User: What is the target, and where does the binder sit on it?

Model: The target is VapC, a bacterial ribonuclease. The binder, a nanobody, is modelled against a mostly helical surface where hydrophobic side chains lie among polar ones. Every structure and binding effect described here comes from computation, not measurement.

User: The target sequence is: MSYLLDTNVCIKLLNNSNLAVTHRLALQQPGEIYLCTVVQFELYYGAYRSSQIESNLAILKRFFQQFAILHFSEKSAAIAGQIRAQLSALGTPIGPYDLQIAAIALANNLVLVTHNTTEFSRVPNLQIEDWEL

The starting nanobody is: EVQLVESGGGVVQPGGSLRLSCAASGFTLRYTNMSWVRQAPGKGPEWVSSIWIIGGSTYYADSVKGRFTISRDNSKNTLYLQMNSLRPEDTALYYCARETLRESYERPKSSQGTLVTVSS

Numbering runs sequentially along each chain, with no antibody scheme. Each step edits the parent, meaning the best nanobody so far. What does Arg102→Glu do?

Model: Arg102, in the binder's CDR3 loop, only grazes the target's Asn15, Gln52 and Asn56. Predicted binding is about the same after the edit, so the parent stays. Glu102 just brushes target Asn15, and the tolerance of a reversed charge suggests that charge matters little here.

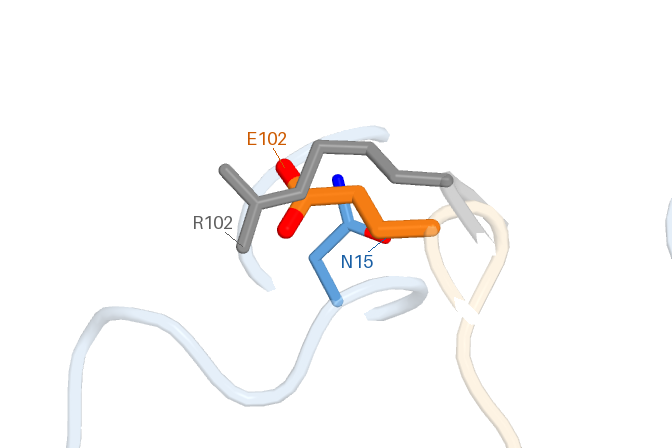
Arg102→Glu beside target Asn15, with the old side chain in gray, the new one in orange and the target in blue. The close-ups each come from a single predicted structure, whose polar contacts are dashed; only those that persist from model to model count as bonds in the text.

User: What about Asn33→Ser?

Model: Asn33, in CDR1, lightly touches the target's Leu13, Leu14 and Asn16. The variant is predicted to bind worse. Serine reaches only Asn16, while binder Trp52 loses its packing on target Leu14 and Ile59, and binder Ile53 loses target Leu13. Asparagine may help position these neighbors.

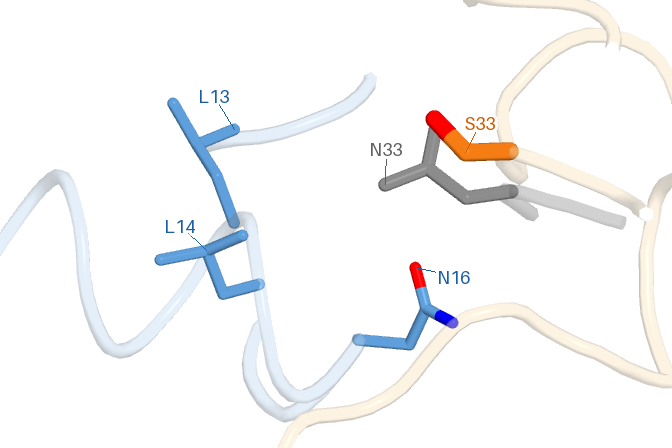
Asn33→Ser with target Leu13, Leu14 and Asn16.

User: And Ile54→Ala?

Model: Ile54, in CDR2, rests against the target's Leu25, Pro30 and Phe67. The edit is predicted to diminish binding sharply. No reliable binding arrangement emerges, so the new contacts are unknown, but a methyl group is probably too small to cover this hydrophobic patch.

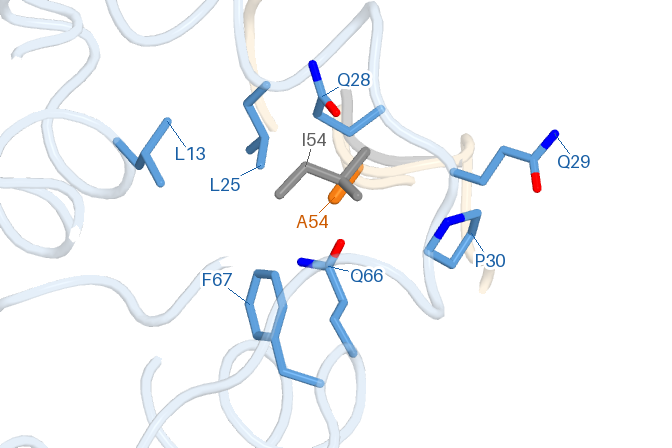
Ile54→Ala near target Leu25, Pro30, Gln66 and Phe67.

User: How does Ser104→Gly fare?

Model: Ser104, in CDR3, skims the target's Gln52 and Ser55. This variant is predicted to bind better and becomes the parent. Glycine keeps the same faint contacts. Elsewhere, the backbone of binder Ile54 gains a hydrogen bond to target Gln66, while binder Tyr59 loses its hold on Gln66 and its hydrogen bond to the target's Arg62 backbone. A smaller, more flexible residue may let the nanobody settle differently.

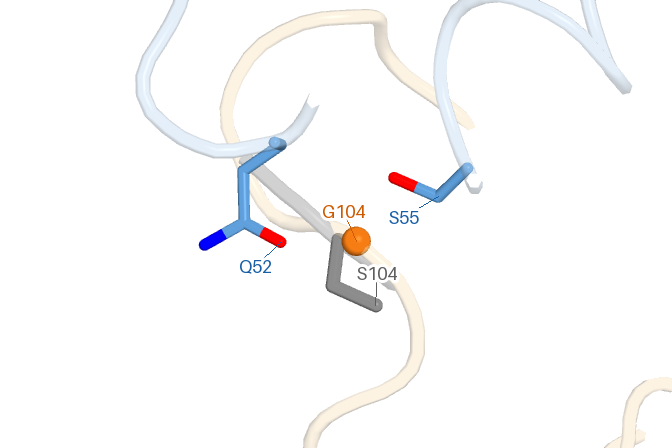
Ser104→Gly beside target Gln52 and Ser55.

User: What happens with Asn33→Lys?

Model: Asn33 still sits at the fringe of target Leu13, Leu14 and Asn16. Lysine is computed to be strongly unfavorable, and the nanobody can no longer be placed with confidence. A long, charged side chain is probably hard to accommodate beside those leucines.

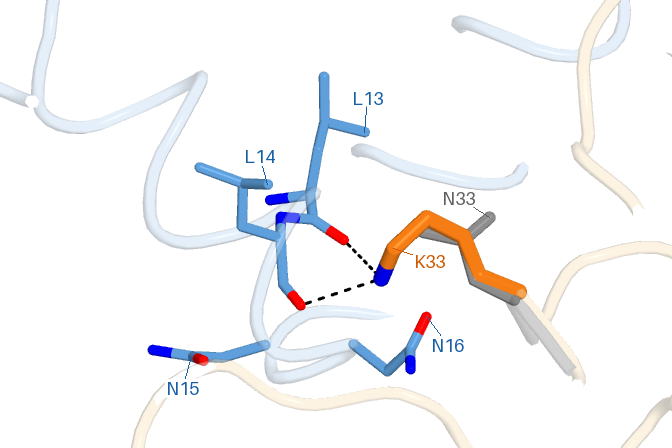
Asn33→Lys with target Leu13, Leu14, Asn15 and Asn16.

User: What does Gly104→Thr do?

Model: The parent's Gly104 has only glancing contact with target Gln52 and Ser55. With threonine, the nanobody is predicted to bind worse, so glycine stays. Thr104 packs against target Ile59, and binder Tyr59 regains its bond to the target's Arg62 backbone, but binder Ile54 loses its bond to target Gln66. The branched side chain may undo the adjustment that glycine allows.

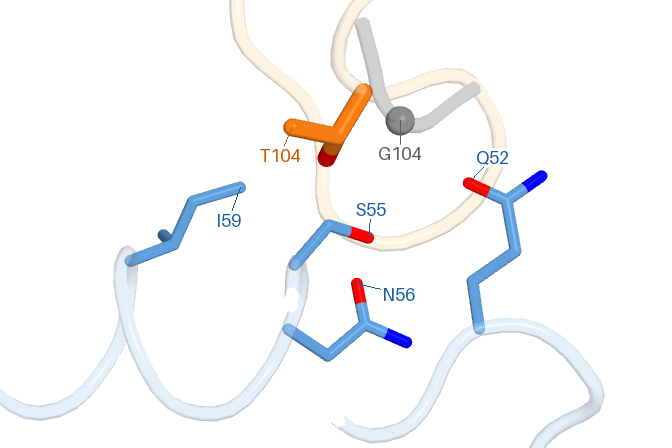
Gly104→Thr near target Gln52, Ser55, Asn56 and Ile59.

User: And Thr32→Tyr?

Model: Thr32, in CDR1, just reaches the target's Asn16. The edit is predicted to diminish binding. Tyrosine lies against target Asn16 and Leu19, and binder Tyr59 gains a hydrogen bond to the target's Arg62 backbone. These added contacts do not explain the decline.

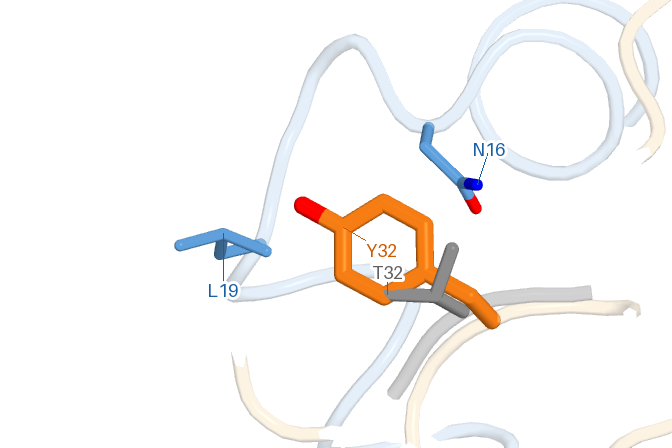
Thr32→Tyr beside target Asn16 and Leu19.

User: How about Arg102→His?

Model: Arg102 loosely borders target Asn15, Gln52 and Asn56. Histidine is computed to be unfavorable, although it brushes the same residues. Binder Asn33 gains hydrogen bonds to target Leu13 and Asn16, and binder Glu99 also bonds to Asn16, while binder Arg30 loses its bond to the target's Ala26 backbone. Since glutamate is tolerated in the earlier step, loss of positive charge is an unlikely cause, and the reason remains unclear.

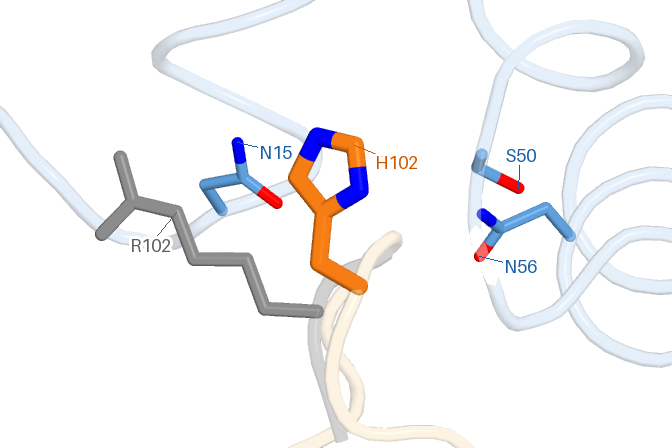
Arg102→His with target Asn15, Ser50 and Asn56.

User: What is the effect of Asn33→Arg?

Model: Asn33 makes only light contact with target Leu13, Leu14 and Asn16. This variant is predicted to bind far worse. Arginine additionally grazes target Ile59, Phe63 and Gln66. Binder Trp52 trades target Ile59 and Arg62 for Leu25 and Gln66, and binder Ile54 loses its bond to Gln66. Taken with serine and lysine, this suggests that the position suits a neutral side chain of about asparagine's size, which leaves Trp52 undisturbed.

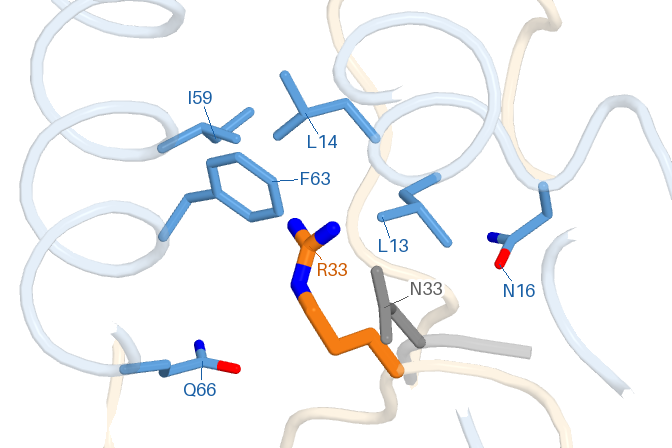
Asn33→Arg among target Leu13, Leu14, Asn16, Ile59, Phe63 and Gln66.

User: What about Leu101→Phe?

Model: Leu101, in CDR3, nestles among target Leu14, Asn15, Asn56 and Ile59, and its backbone hydrogen-bonds to both asparagines. Phenylalanine is predicted to diminish binding. It reaches target Leu43, Gly46, Ala47 and Leu60 and makes a backbone bond with Leu14, but gives up Ile59 and its own bond to Asn56. Binder Tyr105 also loses its packing on target Ser55. Despite new backbone bonds nearby, the larger ring may push the loop out of its preferred fit.

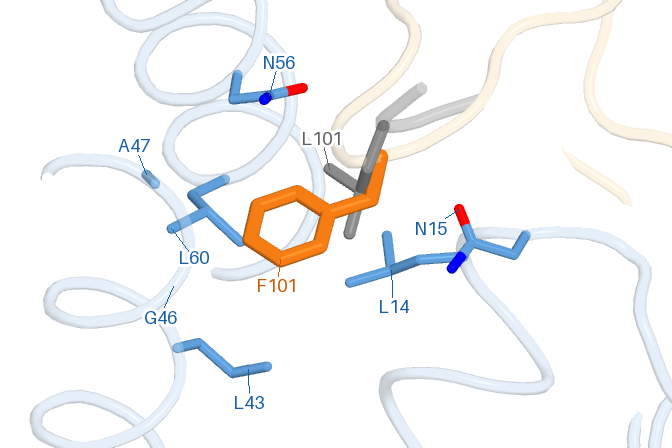
Leu101→Phe among target Leu14, Asn15, Leu43, Gly46, Ala47, Asn56 and Leu60.

User: And Glu99→Ser?

Model: Glu99, at the start of CDR3, lies against target Ile59 and forms a salt bridge with target Arg62. The edit is computed to be highly unfavorable, leaving no trustworthy model of the complex. Short, neutral serine cannot supply that charge pairing, which is the likely reason.

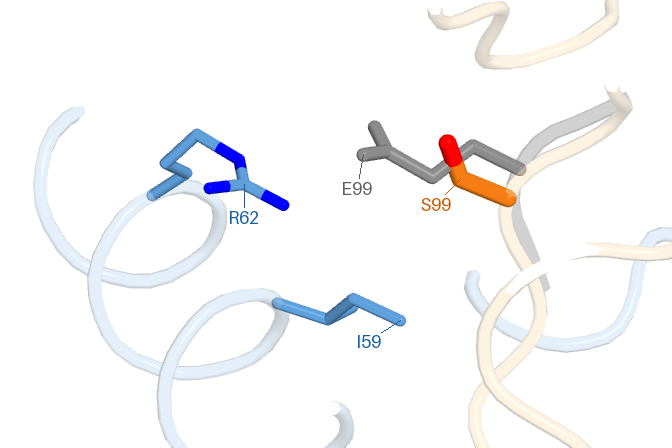
Glu99→Ser beside target Ile59 and Arg62.

User: How does Ile53→Thr fare?

Model: Ile53, in CDR2, leans on the target's Leu13 and Thr22. The threonine variant is predicted to bind much worse, and its placement on the target is uncertain. Threonine branches like isoleucine but is smaller and polar, so this position probably needs more nonpolar surface.

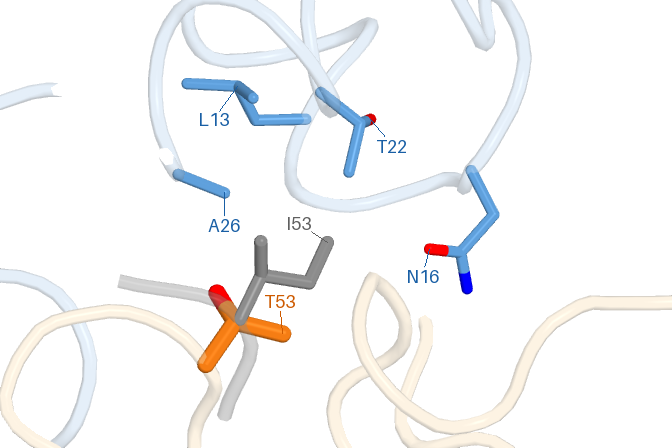
Ile53→Thr near target Leu13, Asn16, Thr22 and Ala26.

User: What about Ile53→Phe?

Model: The parent still has Ile53 against target Leu13 and Thr22. The edit is computed to be roughly neutral and is not carried forward. Phenylalanine packs only against Thr22. Binder Tyr59 gains a hydrogen bond to target Gln66, while binder Arg30 and Ile54 lose theirs to target Ala26 and Gln66, respectively. The ring seems to preserve enough hydrophobic contact to break even.

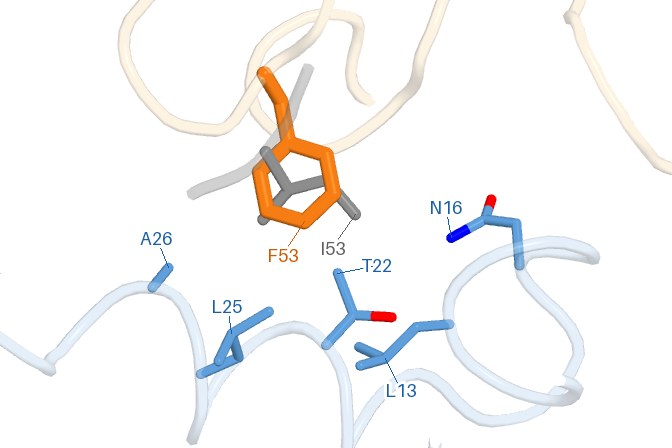
Ile53→Phe with target Leu13, Thr22, Leu25 and Ala26.

User: And Ile53→Trp?

Model: Again the edit replaces an isoleucine touching target Leu13 and Thr22. Tryptophan is predicted to boost binding, and this variant becomes the parent. Trp53 spans target Thr22, Leu25 and Ala26. The hydrogen bonds shift as they do with phenylalanine, and binder Ile54 swaps its packing on target Pro30 for Gln66. The benefit plausibly comes from the broad indole ring covering more of the helix.

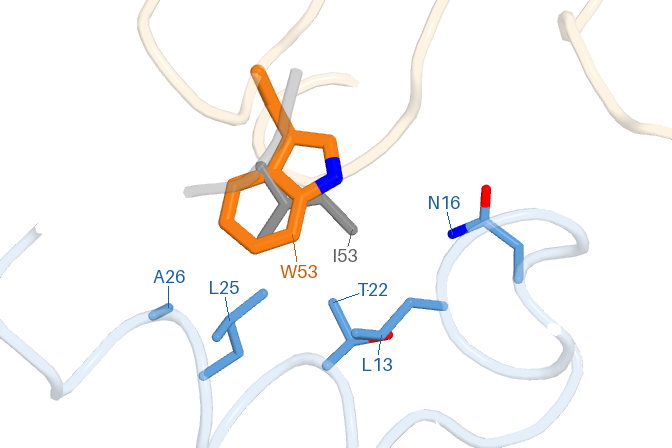
Ile53→Trp with target Leu13, Thr22, Leu25 and Ala26.

User: What does Leu101→Ser do?

Model: In this parent, Leu101 fits against target Leu14, Asn56 and Ile59, with backbone hydrogen bonds to Asn15 and Asn56. Serine is predicted to diminish binding greatly, and no dependable complex results. Its backbone could in principle make the same bonds, so the missing hydrophobic side chain is the likely problem. With phenylalanine also disfavored, leucine appears well sized for this spot.

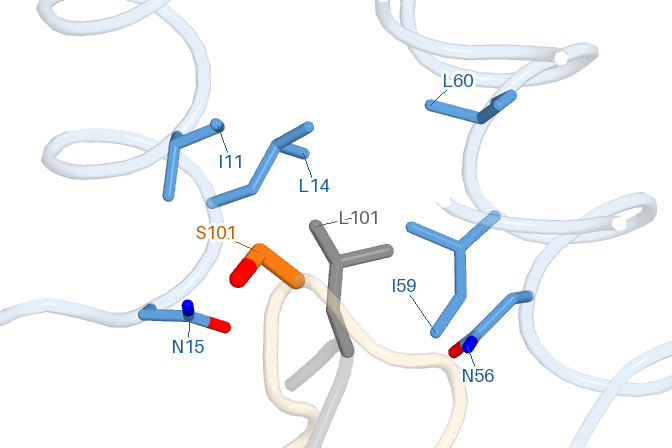
Leu101→Ser laid onto the parent's pose, near target Leu14, Asn15, Asn56 and Ile59.

User: What happens with Ile54→Phe?

Model: Ile54 now contacts target Leu25, Gln66 and Phe67. The edit is computed to be favorable and joins the parent. Phe54 packs against target Leu25, Gln28, Pro30 and Phe67, and its backbone hydrogen-bonds to Gln66. Binder Trp52 also settles against Gln66, while binder Tyr59 loses its bond there. Together with the alanine result, this suggests that fuller coverage of the hydrophobic patch helps.

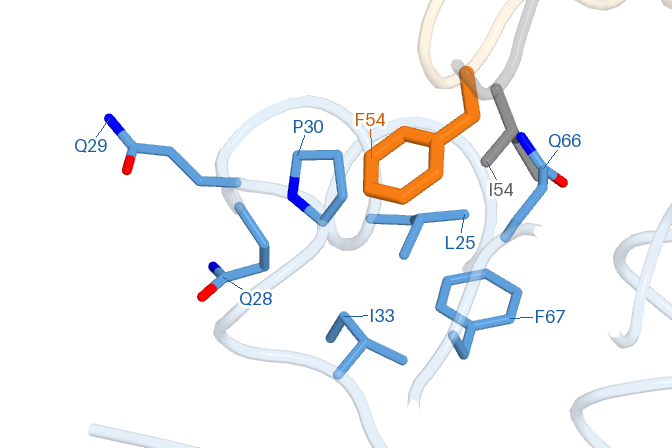
Ile54→Phe among target Leu25, Gln28, Pro30, Gln66 and Phe67.

User: How about Tyr105→His?

Model: Tyr105, in CDR3, rests on the target's Ser55. The variant is predicted to bind worse, so tyrosine stays. Histidine only skims target Gln52, Ser55 and Arg62. The smaller ring probably gives up useful packing, and gains elsewhere, including binder Phe54 reaching target Ile33, apparently do not compensate.

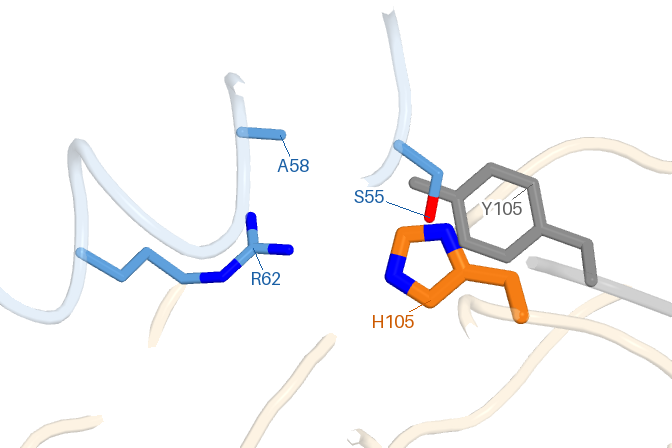
Tyr105→His near target Ser55, Ala58 and Arg62.

User: Which design comes out best overall?

Model: The nanobody carrying Ile53→Trp + Ile54→Phe + Ser104→Gly is predicted to bind far better than the start, and its interface is modelled with confidence.

Its sequence is: EVQLVESGGGVVQPGGSLRLSCAASGFTLRYTNMSWVRQAPGKGPEWVSSIWWFGGSTYYADSVKGRFTISRDNSKNTLYLQMNSLRPEDTALYYCARETLREGYERPKSSQGTLVTVSS

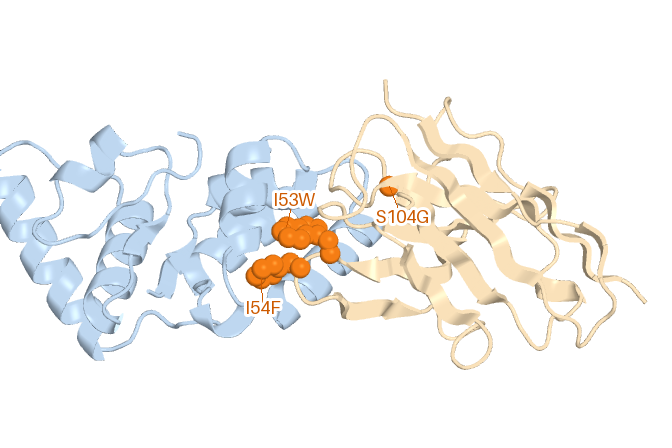
The whole final complex, with the target in pale blue, the binder in pale orange and the edited positions Trp53, Phe54 and Gly104 as orange spheres.

User: What does this target want from a binder?

Model: The predictions favor a broad aromatic surface in CDR2. Binder Trp53 covers target Thr22, Leu25 and Ala26, and binder Phe54 covers the patch around target Pro30 and Phe67. Beside them, Trp52 contacts target Leu14, Ile59, Arg62, Phe63 and Gln66. Binder Tyr31 lies along the helix bearing target Thr22, and binder Trp47 and Tyr59 meet target Arg62, although no step tests these residues or Trp52.

In CDR3, the predictions favor glutamate at 99 to pair with target Arg62, leucine at 101 between target Leu14 and Ile59, glycine at 104, and tyrosine at 105 against target Ser55. Position 102 accepts arginine or glutamate, with histidine disfavored. In CDR1, they favor keeping Asn33 despite its faint contacts, and Thr32 over tyrosine.

The largest predicted penalties come from small or polar replacements at binder positions 53, 54 and 101, from removing the acid at 99, and from long, positively charged side chains at 33. Added bulk is favored only in particular places: tryptophan at 53 and phenylalanine at 54 are predicted to boost binding, whereas the larger residues tried at 32, 101 and 104 make new contacts yet are predicted to diminish it.